# A nanobody against a DUF3223 domain-containing protein

The target, a DUF3223 domain-containing protein from Roseobacteraceae: MARAQPVNIGGIDFPKKSAALAHFRGILYRFEFEERISGADEEFLNAAIERHPDYLAKTGVGIEHFFVGRGDFGTRCFWIRRIDGTEVRFSFKSCV

The starting nanobody, numbered sequentially: DVQLQESGGGSVQAGGSLTLSCTASGLISRFSTMGWYRQAPGKERELIATISGRRIIDYKDSVQGRFIITRDNTGDNTKSTVTLQMNRLKPEDTAVYYCNTLDERTEVRTWGQGTRVTVSS

This is the structural model for those sequences.
């Protein structure tokens, strides 16, 4: 029988999915609404977005940066600012 | 593509009222969310009010009871107009006000160019 395996995202080994989800939530609450995500968090999200099943559609013409914005009902959500000035949000759960 | 056209900005004395209007046209779903944000000099853009295509309305606490967002869709689903009635305006409401749309399928957000509101004491 298969055992749960670590998930590696952005060079970080997570022992299970819930640990990775907690890491994403940590990033979400480190920034204010509409604030650009930078540093190691930005590097992590650049790696993480490649795991998203709609990666190409979300990236569009290219990623300028990531930021925290509003999701449904005022929740916190990750967003991409594209190099053409459009913006799109994505679910971090889809990246795990 | 979606095109946004904002209007209604201007100058007003404290205690006065203004009505902002934003028409979204082009490839817009009637289920898209529309909203108003504002940005004062040196500050981040902040949410003021949103209204979804399913009539869910959300306000920033400091404008609750003073600002009223309403939305009117055309019958052919190619235009939506959102209105922000701003009452009992205060100098702290001075900002550029931006309309936006959030497409429900693509989750892409599009911004208008903004309309300036100045509230003098």

All structures and binding changes here are computed predictions for each variant, not measurements.

## CDR3 and CDR2

The first mutant has glutamine in place of both Glu107 and Arg109, and phenylalanine in place of Val108. The computed result is much weaker binding than the starting design, our template (the best design so far). In the template, Glu107 forms salt bridges with target Lys58 and Arg89, and Arg109 with target Glu34 and Glu87. Both also make backbone hydrogen bonds to the target strand on which Val108 rests. Neutral glutamine cannot form salt bridges, which may explain why no reliable pose emerges.

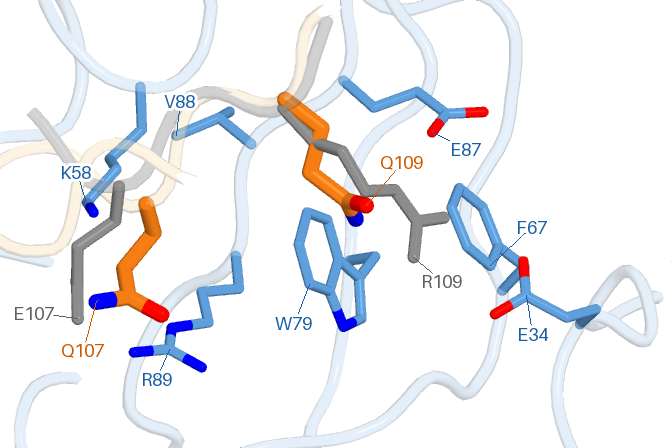
Gln107 and Gln109 overlaid on the template's pose near target Lys58, Glu87 and Arg89, with old side chains gray, new ones orange and target residues blue. Each close-up shows one of several predicted models, with close polar atoms joined by dashes; the description keeps to bonds found in a majority of the models.

Glycine in place of Arg54, glutamate in place of Asp58 and methionine in place of Val108 render the binder much more potent in the prediction. Glu58, one carbon longer than aspartate, gains a salt bridge to target Arg70. Met108 covers target Thr86 as well as Val88, while position 54 makes no lasting contact either way. The binder's Ile57 now meets target Phe73, and its Leu102 shifts from target Trp79 to Arg89. Longer reach plausibly helps, though no edit is isolated. This mutant becomes the template.

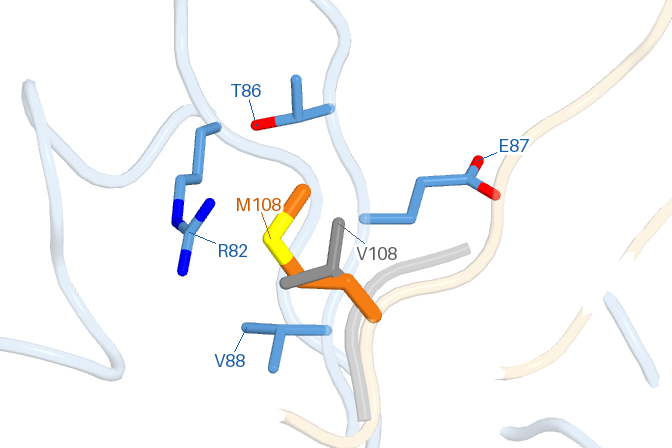
Methionine in place of Val108, near target Thr86 and Val88.

With phenylalanine in place of Ser29, arginine in place of Glu104 and valine in place of Met108, predicted engagement wanes sharply. No dependable pose remains. Valine may give up the contact with target Thr86, but the starting design docks with it, and neither Ser29 nor Glu104 has a steady contact. The contacts leave so large a loss unexplained.

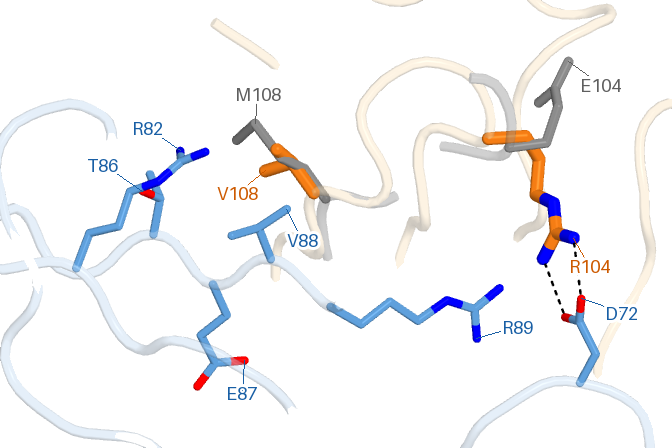
Val108 and Arg104, with target Asp72, Thr86, Val88 and Arg89.

Given leucine in place of Glu58, histidine in place of Leu102 and tyrosine in place of Met108, modelled binding drops steeply. The pose is uncertain. Leucine cannot pair with target Arg70, histidine makes the contact at target Arg89 more polar, and a rigid ring may fit Thr86 and Val88 less well than flexible methionine.

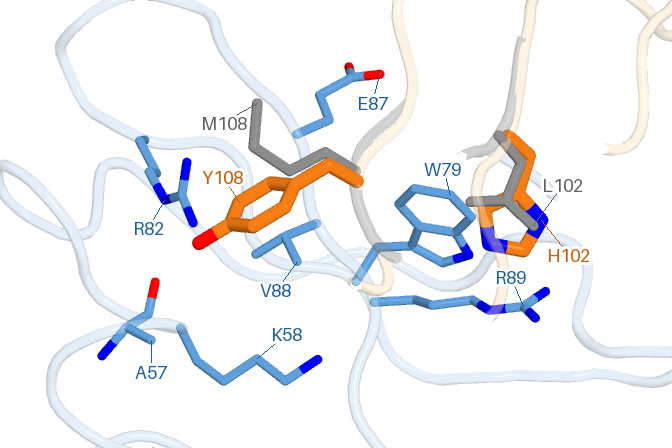
Tyr108 and His102 overlaid on the template's pose, near target Trp79, Val88 and Arg89.

Carrying isoleucine in place of Glu58, asparagine in place of Leu102 and arginine in place of Glu107, the nanobody is expected to bind far more weakly than the template. It finds no convincing pose. Both acids that pair with the target's basic residues are gone, and Arg107 would probably be repelled by target Lys58 and Arg89.

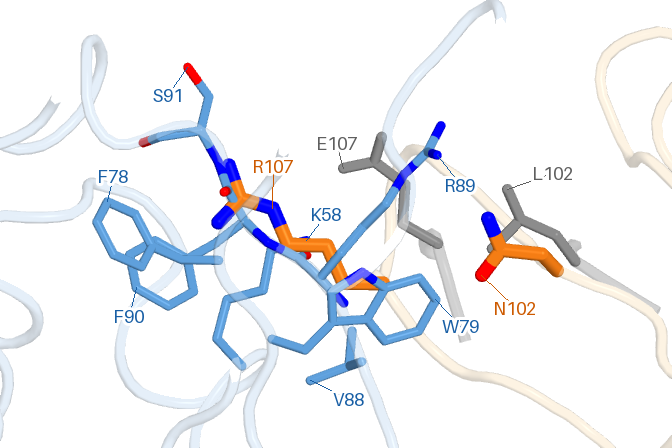
Arg107 and Asn102 overlaid on the template's pose, near target Lys58, Trp79 and Arg89.

With lysine in place of Leu102, asparagine in place of Thr106 and serine in place of Arg109, the model suggests much worse binding. Docking is unresolved. Thr106 only grazes the target, but Arg109 pairs with two target glutamates and lies against target Phe67 and Trp79. Serine is too small and uncharged for either job, and Lys102 would bring positive charge beside target Arg89.

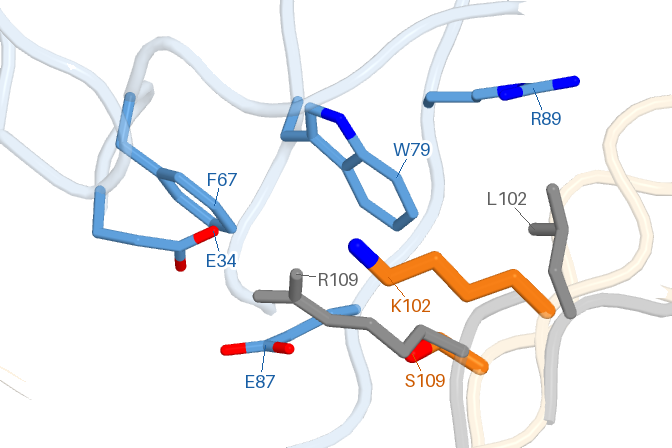
Ser109 and Lys102 overlaid on the template's pose, near target Glu34, Trp79, Glu87 and Arg89.

For tryptophan in place of both Glu58 and Glu107, and serine in place of Met108, the calculation gives weaker binding. The nanobody adopts a different pose: Trp58 lies against target Gly60 and Val61, Trp107 against target Arg36, and Ser108 has no lasting partner. These contacts apparently fail to compensate for the two glutamates' salt bridges and the methionine's packing.

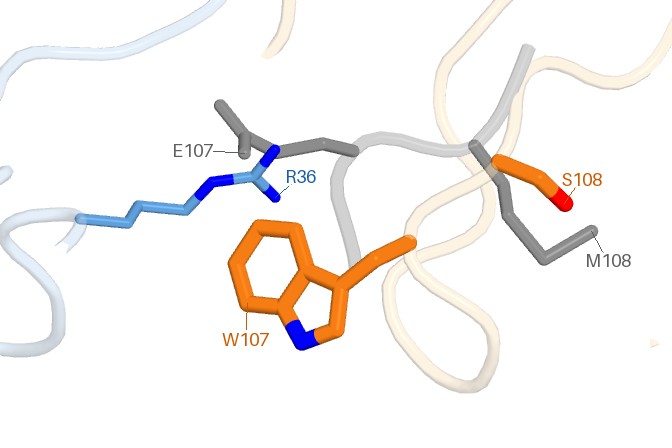
Trp107 and Ser108 with target Arg36, the template overlaid on the new pose.

## The CDR3 charges and their CDR2 companions

Phenylalanine in place of Ile57, aspartate in place of Glu107 and leucine in place of Arg109 make the binder far less potent in the model. No pose is trustworthy. Phe57 adds bulk beside target Phe73. Aspartate keeps its charge but may fall short of target Lys58 and Arg89, while leucine offers nothing to target Glu34 and Glu87.

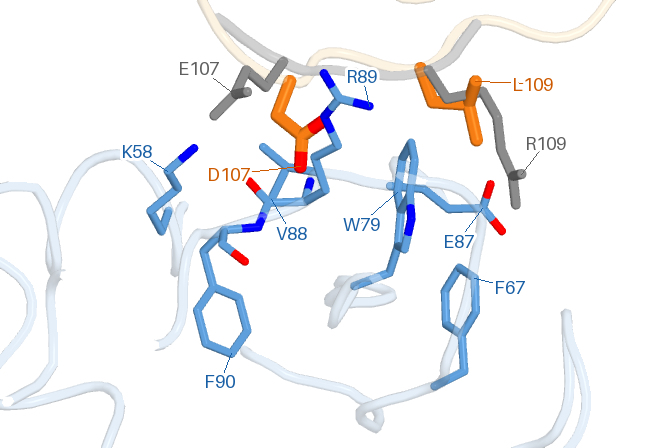
Asp107 and Leu109 overlaid on the template's pose, near target Lys58, Trp79, Glu87 and Arg89.

With serine in place of Glu58, aspartate in place of Glu107 and glutamine in place of Arg109, computed engagement falls away markedly. The placement is again doubtful. All three replacements are polar, but two are neutral and the remaining acid is shortened, suggesting that polarity alone cannot stand in for well-placed charge.

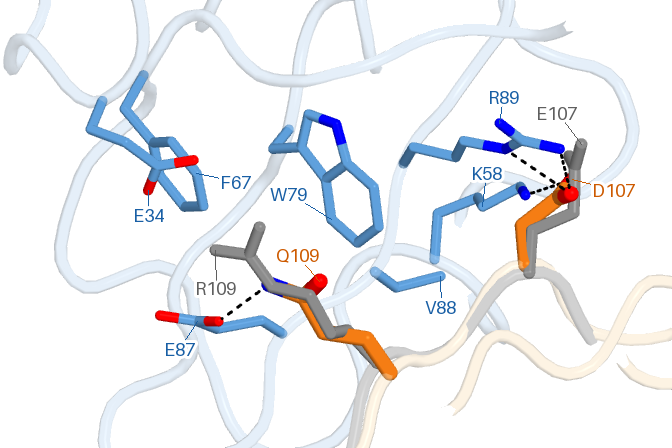
Asp107 and Gln109, with target Glu34, Lys58, Glu87 and Arg89.

Given aspartate in place of Glu58, isoleucine in place of Glu107 and leucine in place of Arg109, predicted binding drops heavily. No clear pose forms. The starting design tolerates Asp58, so suspicion falls on the two hydrocarbon side chains, which would leave four charged target residues without their partners.

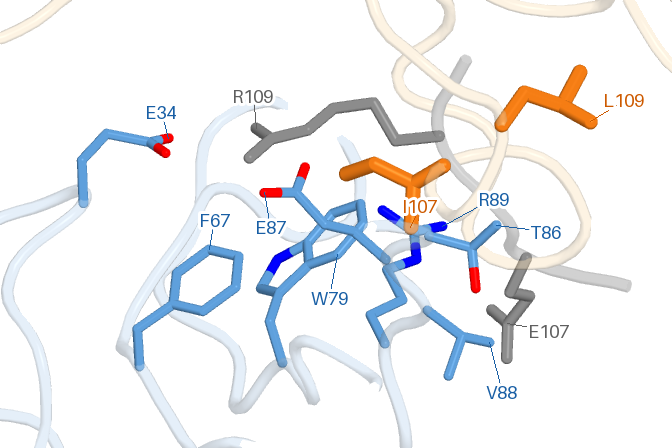
Ile107 and Leu109 overlaid on the template's pose, near target Glu34, Glu87 and Arg89.

## CDR1, CDR2 and the target's Phe73 loop

Carrying isoleucine in place of Phe31, tyrosine in place of Ile56 and leucine in place of Ile57, the nanobody is predicted to be a stronger binder than the template. Ile56 has no steady partner, whereas Tyr56 lies against target Phe73 and Gly74 and hydrogen-bonds to the Phe73 backbone. Leu57 gives up its predecessor's Phe73 contact, and position 31 makes none before or after. Tyrosine, with both a ring and a hydroxyl, is the likeliest contributor. All three edits enter the template.

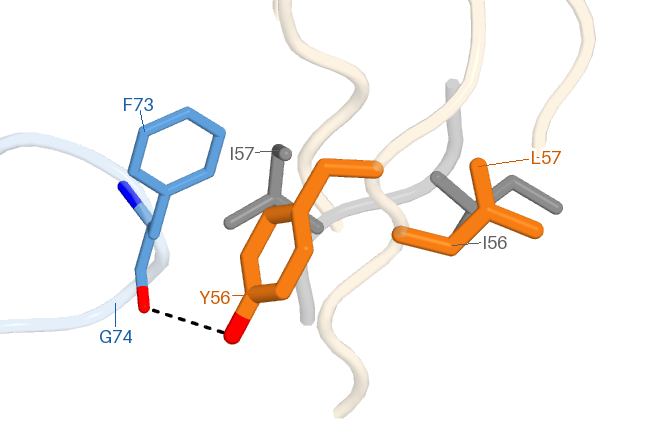
Tyr56 and Leu57 beside target Phe73 and Gly74, the previous template overlaid on the new pose.

With valine in place of Ile28, glycine in place of Arg55 and tyrosine in place of Arg105, the model suggests about the same binding. None of these positions holds a contact before or after, which fits their apparent tolerance. The template is retained.

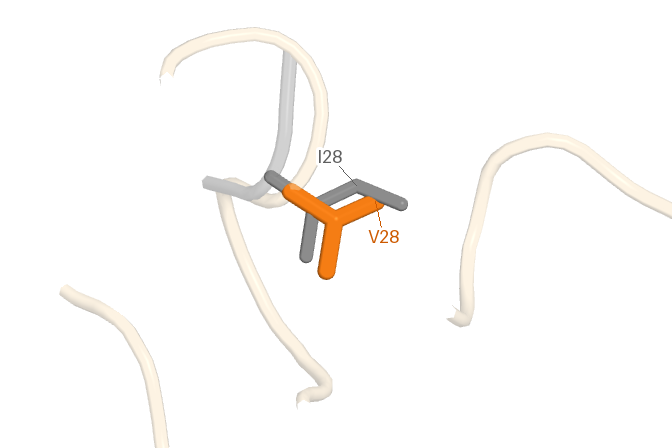
Valine in place of Ile28, with no target residue close enough to draw.

## Position 56 and the CDR3 contacts

For phenylalanine in place of Tyr56, isoleucine in place of Leu102 and histidine in place of Arg109, the computed outcome is much weaker binding. The pose cannot be trusted. Phenylalanine lacks the hydroxyl for bonding to the target loop, and Leu102 now only brushes the target. Histidine, shorter than arginine and mostly neutral, probably cannot bridge target Glu34 and Glu87.

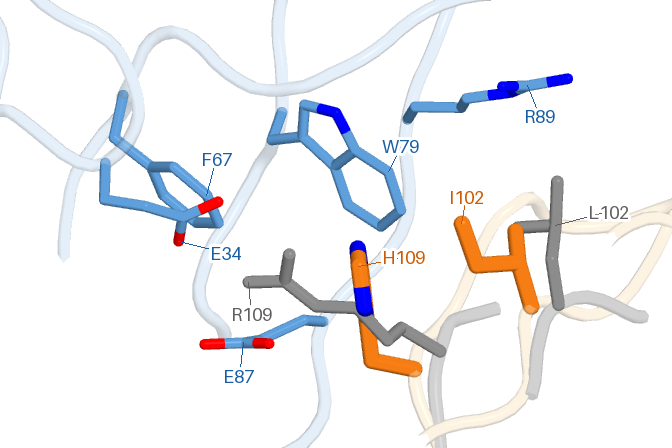
His109 and Ile102 overlaid on the template's pose, near target Glu34, Trp79 and Glu87.

Phenylalanine in place of Tyr56, valine in place of Glu107 and proline in place of Arg109 render the binder far less potent by prediction. No credible pose survives. Besides the hydroxyl at 56, both charged CDR3 contacts are removed. Proline also lacks a backbone NH and could disrupt pairing with the target strand at Glu87.

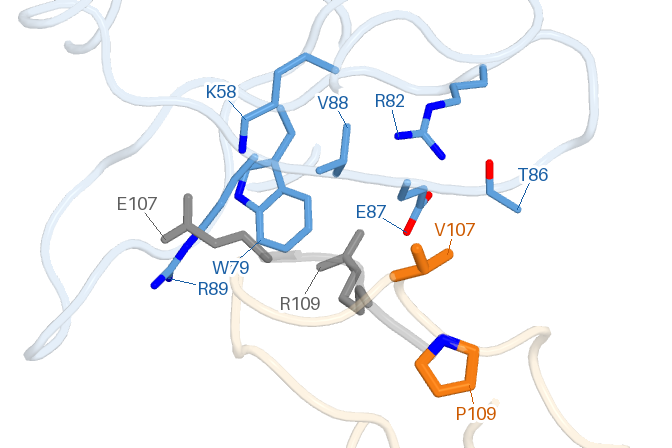
Val107 and Pro109 overlaid on the template's pose, near target Lys58, Glu87 and Arg89.

With leucine in place of both Tyr56 and Arg109, and methionine in place of Glu58, modelled engagement wanes greatly. The binder has no settled position. These hydrophobic side chains might still pack, but cannot reproduce the hydrogen bond to target Phe73 or the salt bridges to target Arg70, Glu34 and Glu87.

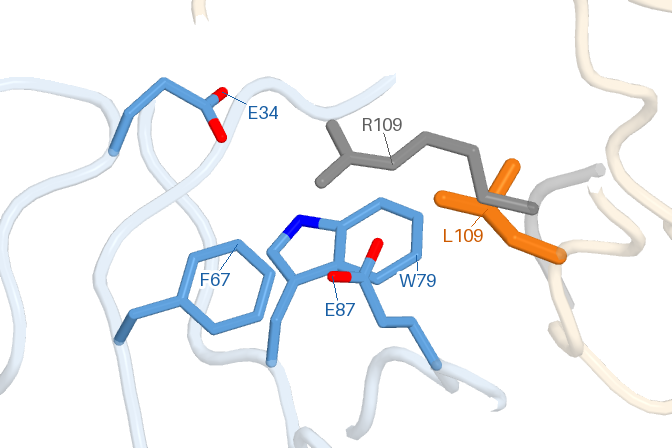
Leucine in place of Arg109, near target Glu34, Phe67, Trp79 and Glu87.

Given histidine in place of Tyr56, isoleucine in place of Glu58 and serine in place of Glu107, expected binding drops sharply. The pose is unreliable. Arg109 remains but appears insufficient when target Arg70, Lys58 and Arg89 lose their acidic partners and a shorter ring faces Phe73.

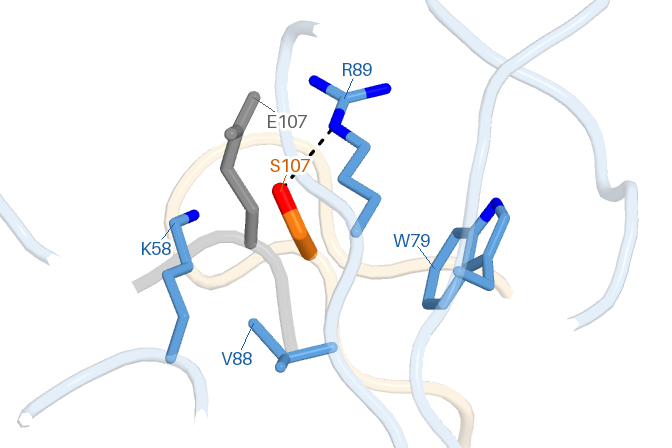
Serine in place of Glu107, near target Lys58 and Arg89.

Carrying phenylalanine in place of Tyr56, methionine in place of Leu102 and valine in place of Met108, the nanobody is predicted to bind far more weakly than the template. Phe56 loses hold of the target loop, and Val108 keeps target Val88 but not Thr86. The binder's Glu107 loses its backbone bond to target Arg89, and its Arg109 leaves target Phe67. New packing, by Met102 on target Trp79 and Arg89 and by binder Trp111 on target Glu87, apparently cannot compensate, even with the charged residues retained.

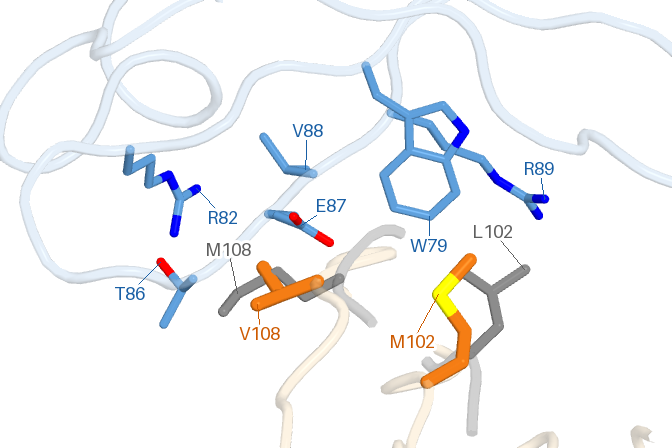
Val108 and Met102, with target Trp79, Thr86, Val88 and Arg89.

## The whole interface

The best design carries Ile31, Gly54, Tyr56, Leu57, Glu58 and Met108. It is predicted to bind far better than the start, with moderate confidence in its interface.

Its sequence: DVQLQESGGGSVQAGGSLTLSCTASGLISRISTMGWYRQAPGKERELIATISGGRYLEYKDSVQGRFIITRDNTGDNTKSTVTLQMNRLKPEDTAVYYCNTLDERTEMRTWGQGTRVTVSS

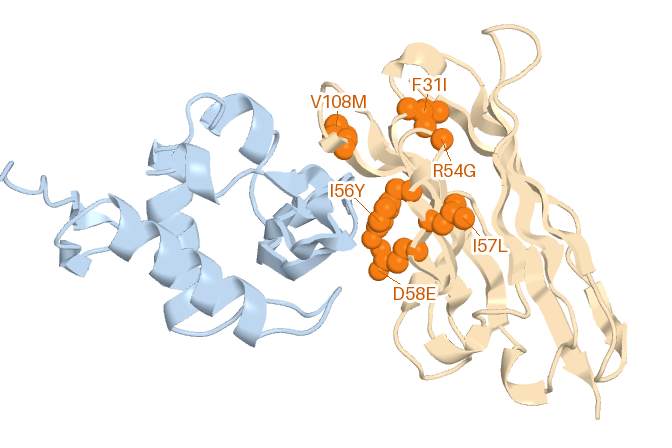
The final complex, target pale blue and binder pale orange, with side chains that differ from the start as orange spheres.

The predictions favor a CDR3 that pairs with the target's Glu87–Arg89 strand and matches the surrounding charges. That means glutamate at 107 for target Lys58 and Arg89, and arginine at 109 for target Glu34, Glu87, Phe67 and Trp79. Between them, flexible, hydrophobic Met108 covers target Thr86 and Val88.

In CDR2, they favor glutamate at 58 to reach target Arg70 and tyrosine at 56 for the Phe73 loop. Framework residues Tyr37, Leu47 and Trp111 support these contacts at target Glu34, Arg70 and Glu87, respectively.

Avoid neutralizing, reversing or shortening the charged side chains at 58, 107 and 109, removing the hydroxyl at 56, or shrinking Met108. Positions 28, 55 and 105 appear more forgiving. Because every mutant combines edits, each preference remains an inference.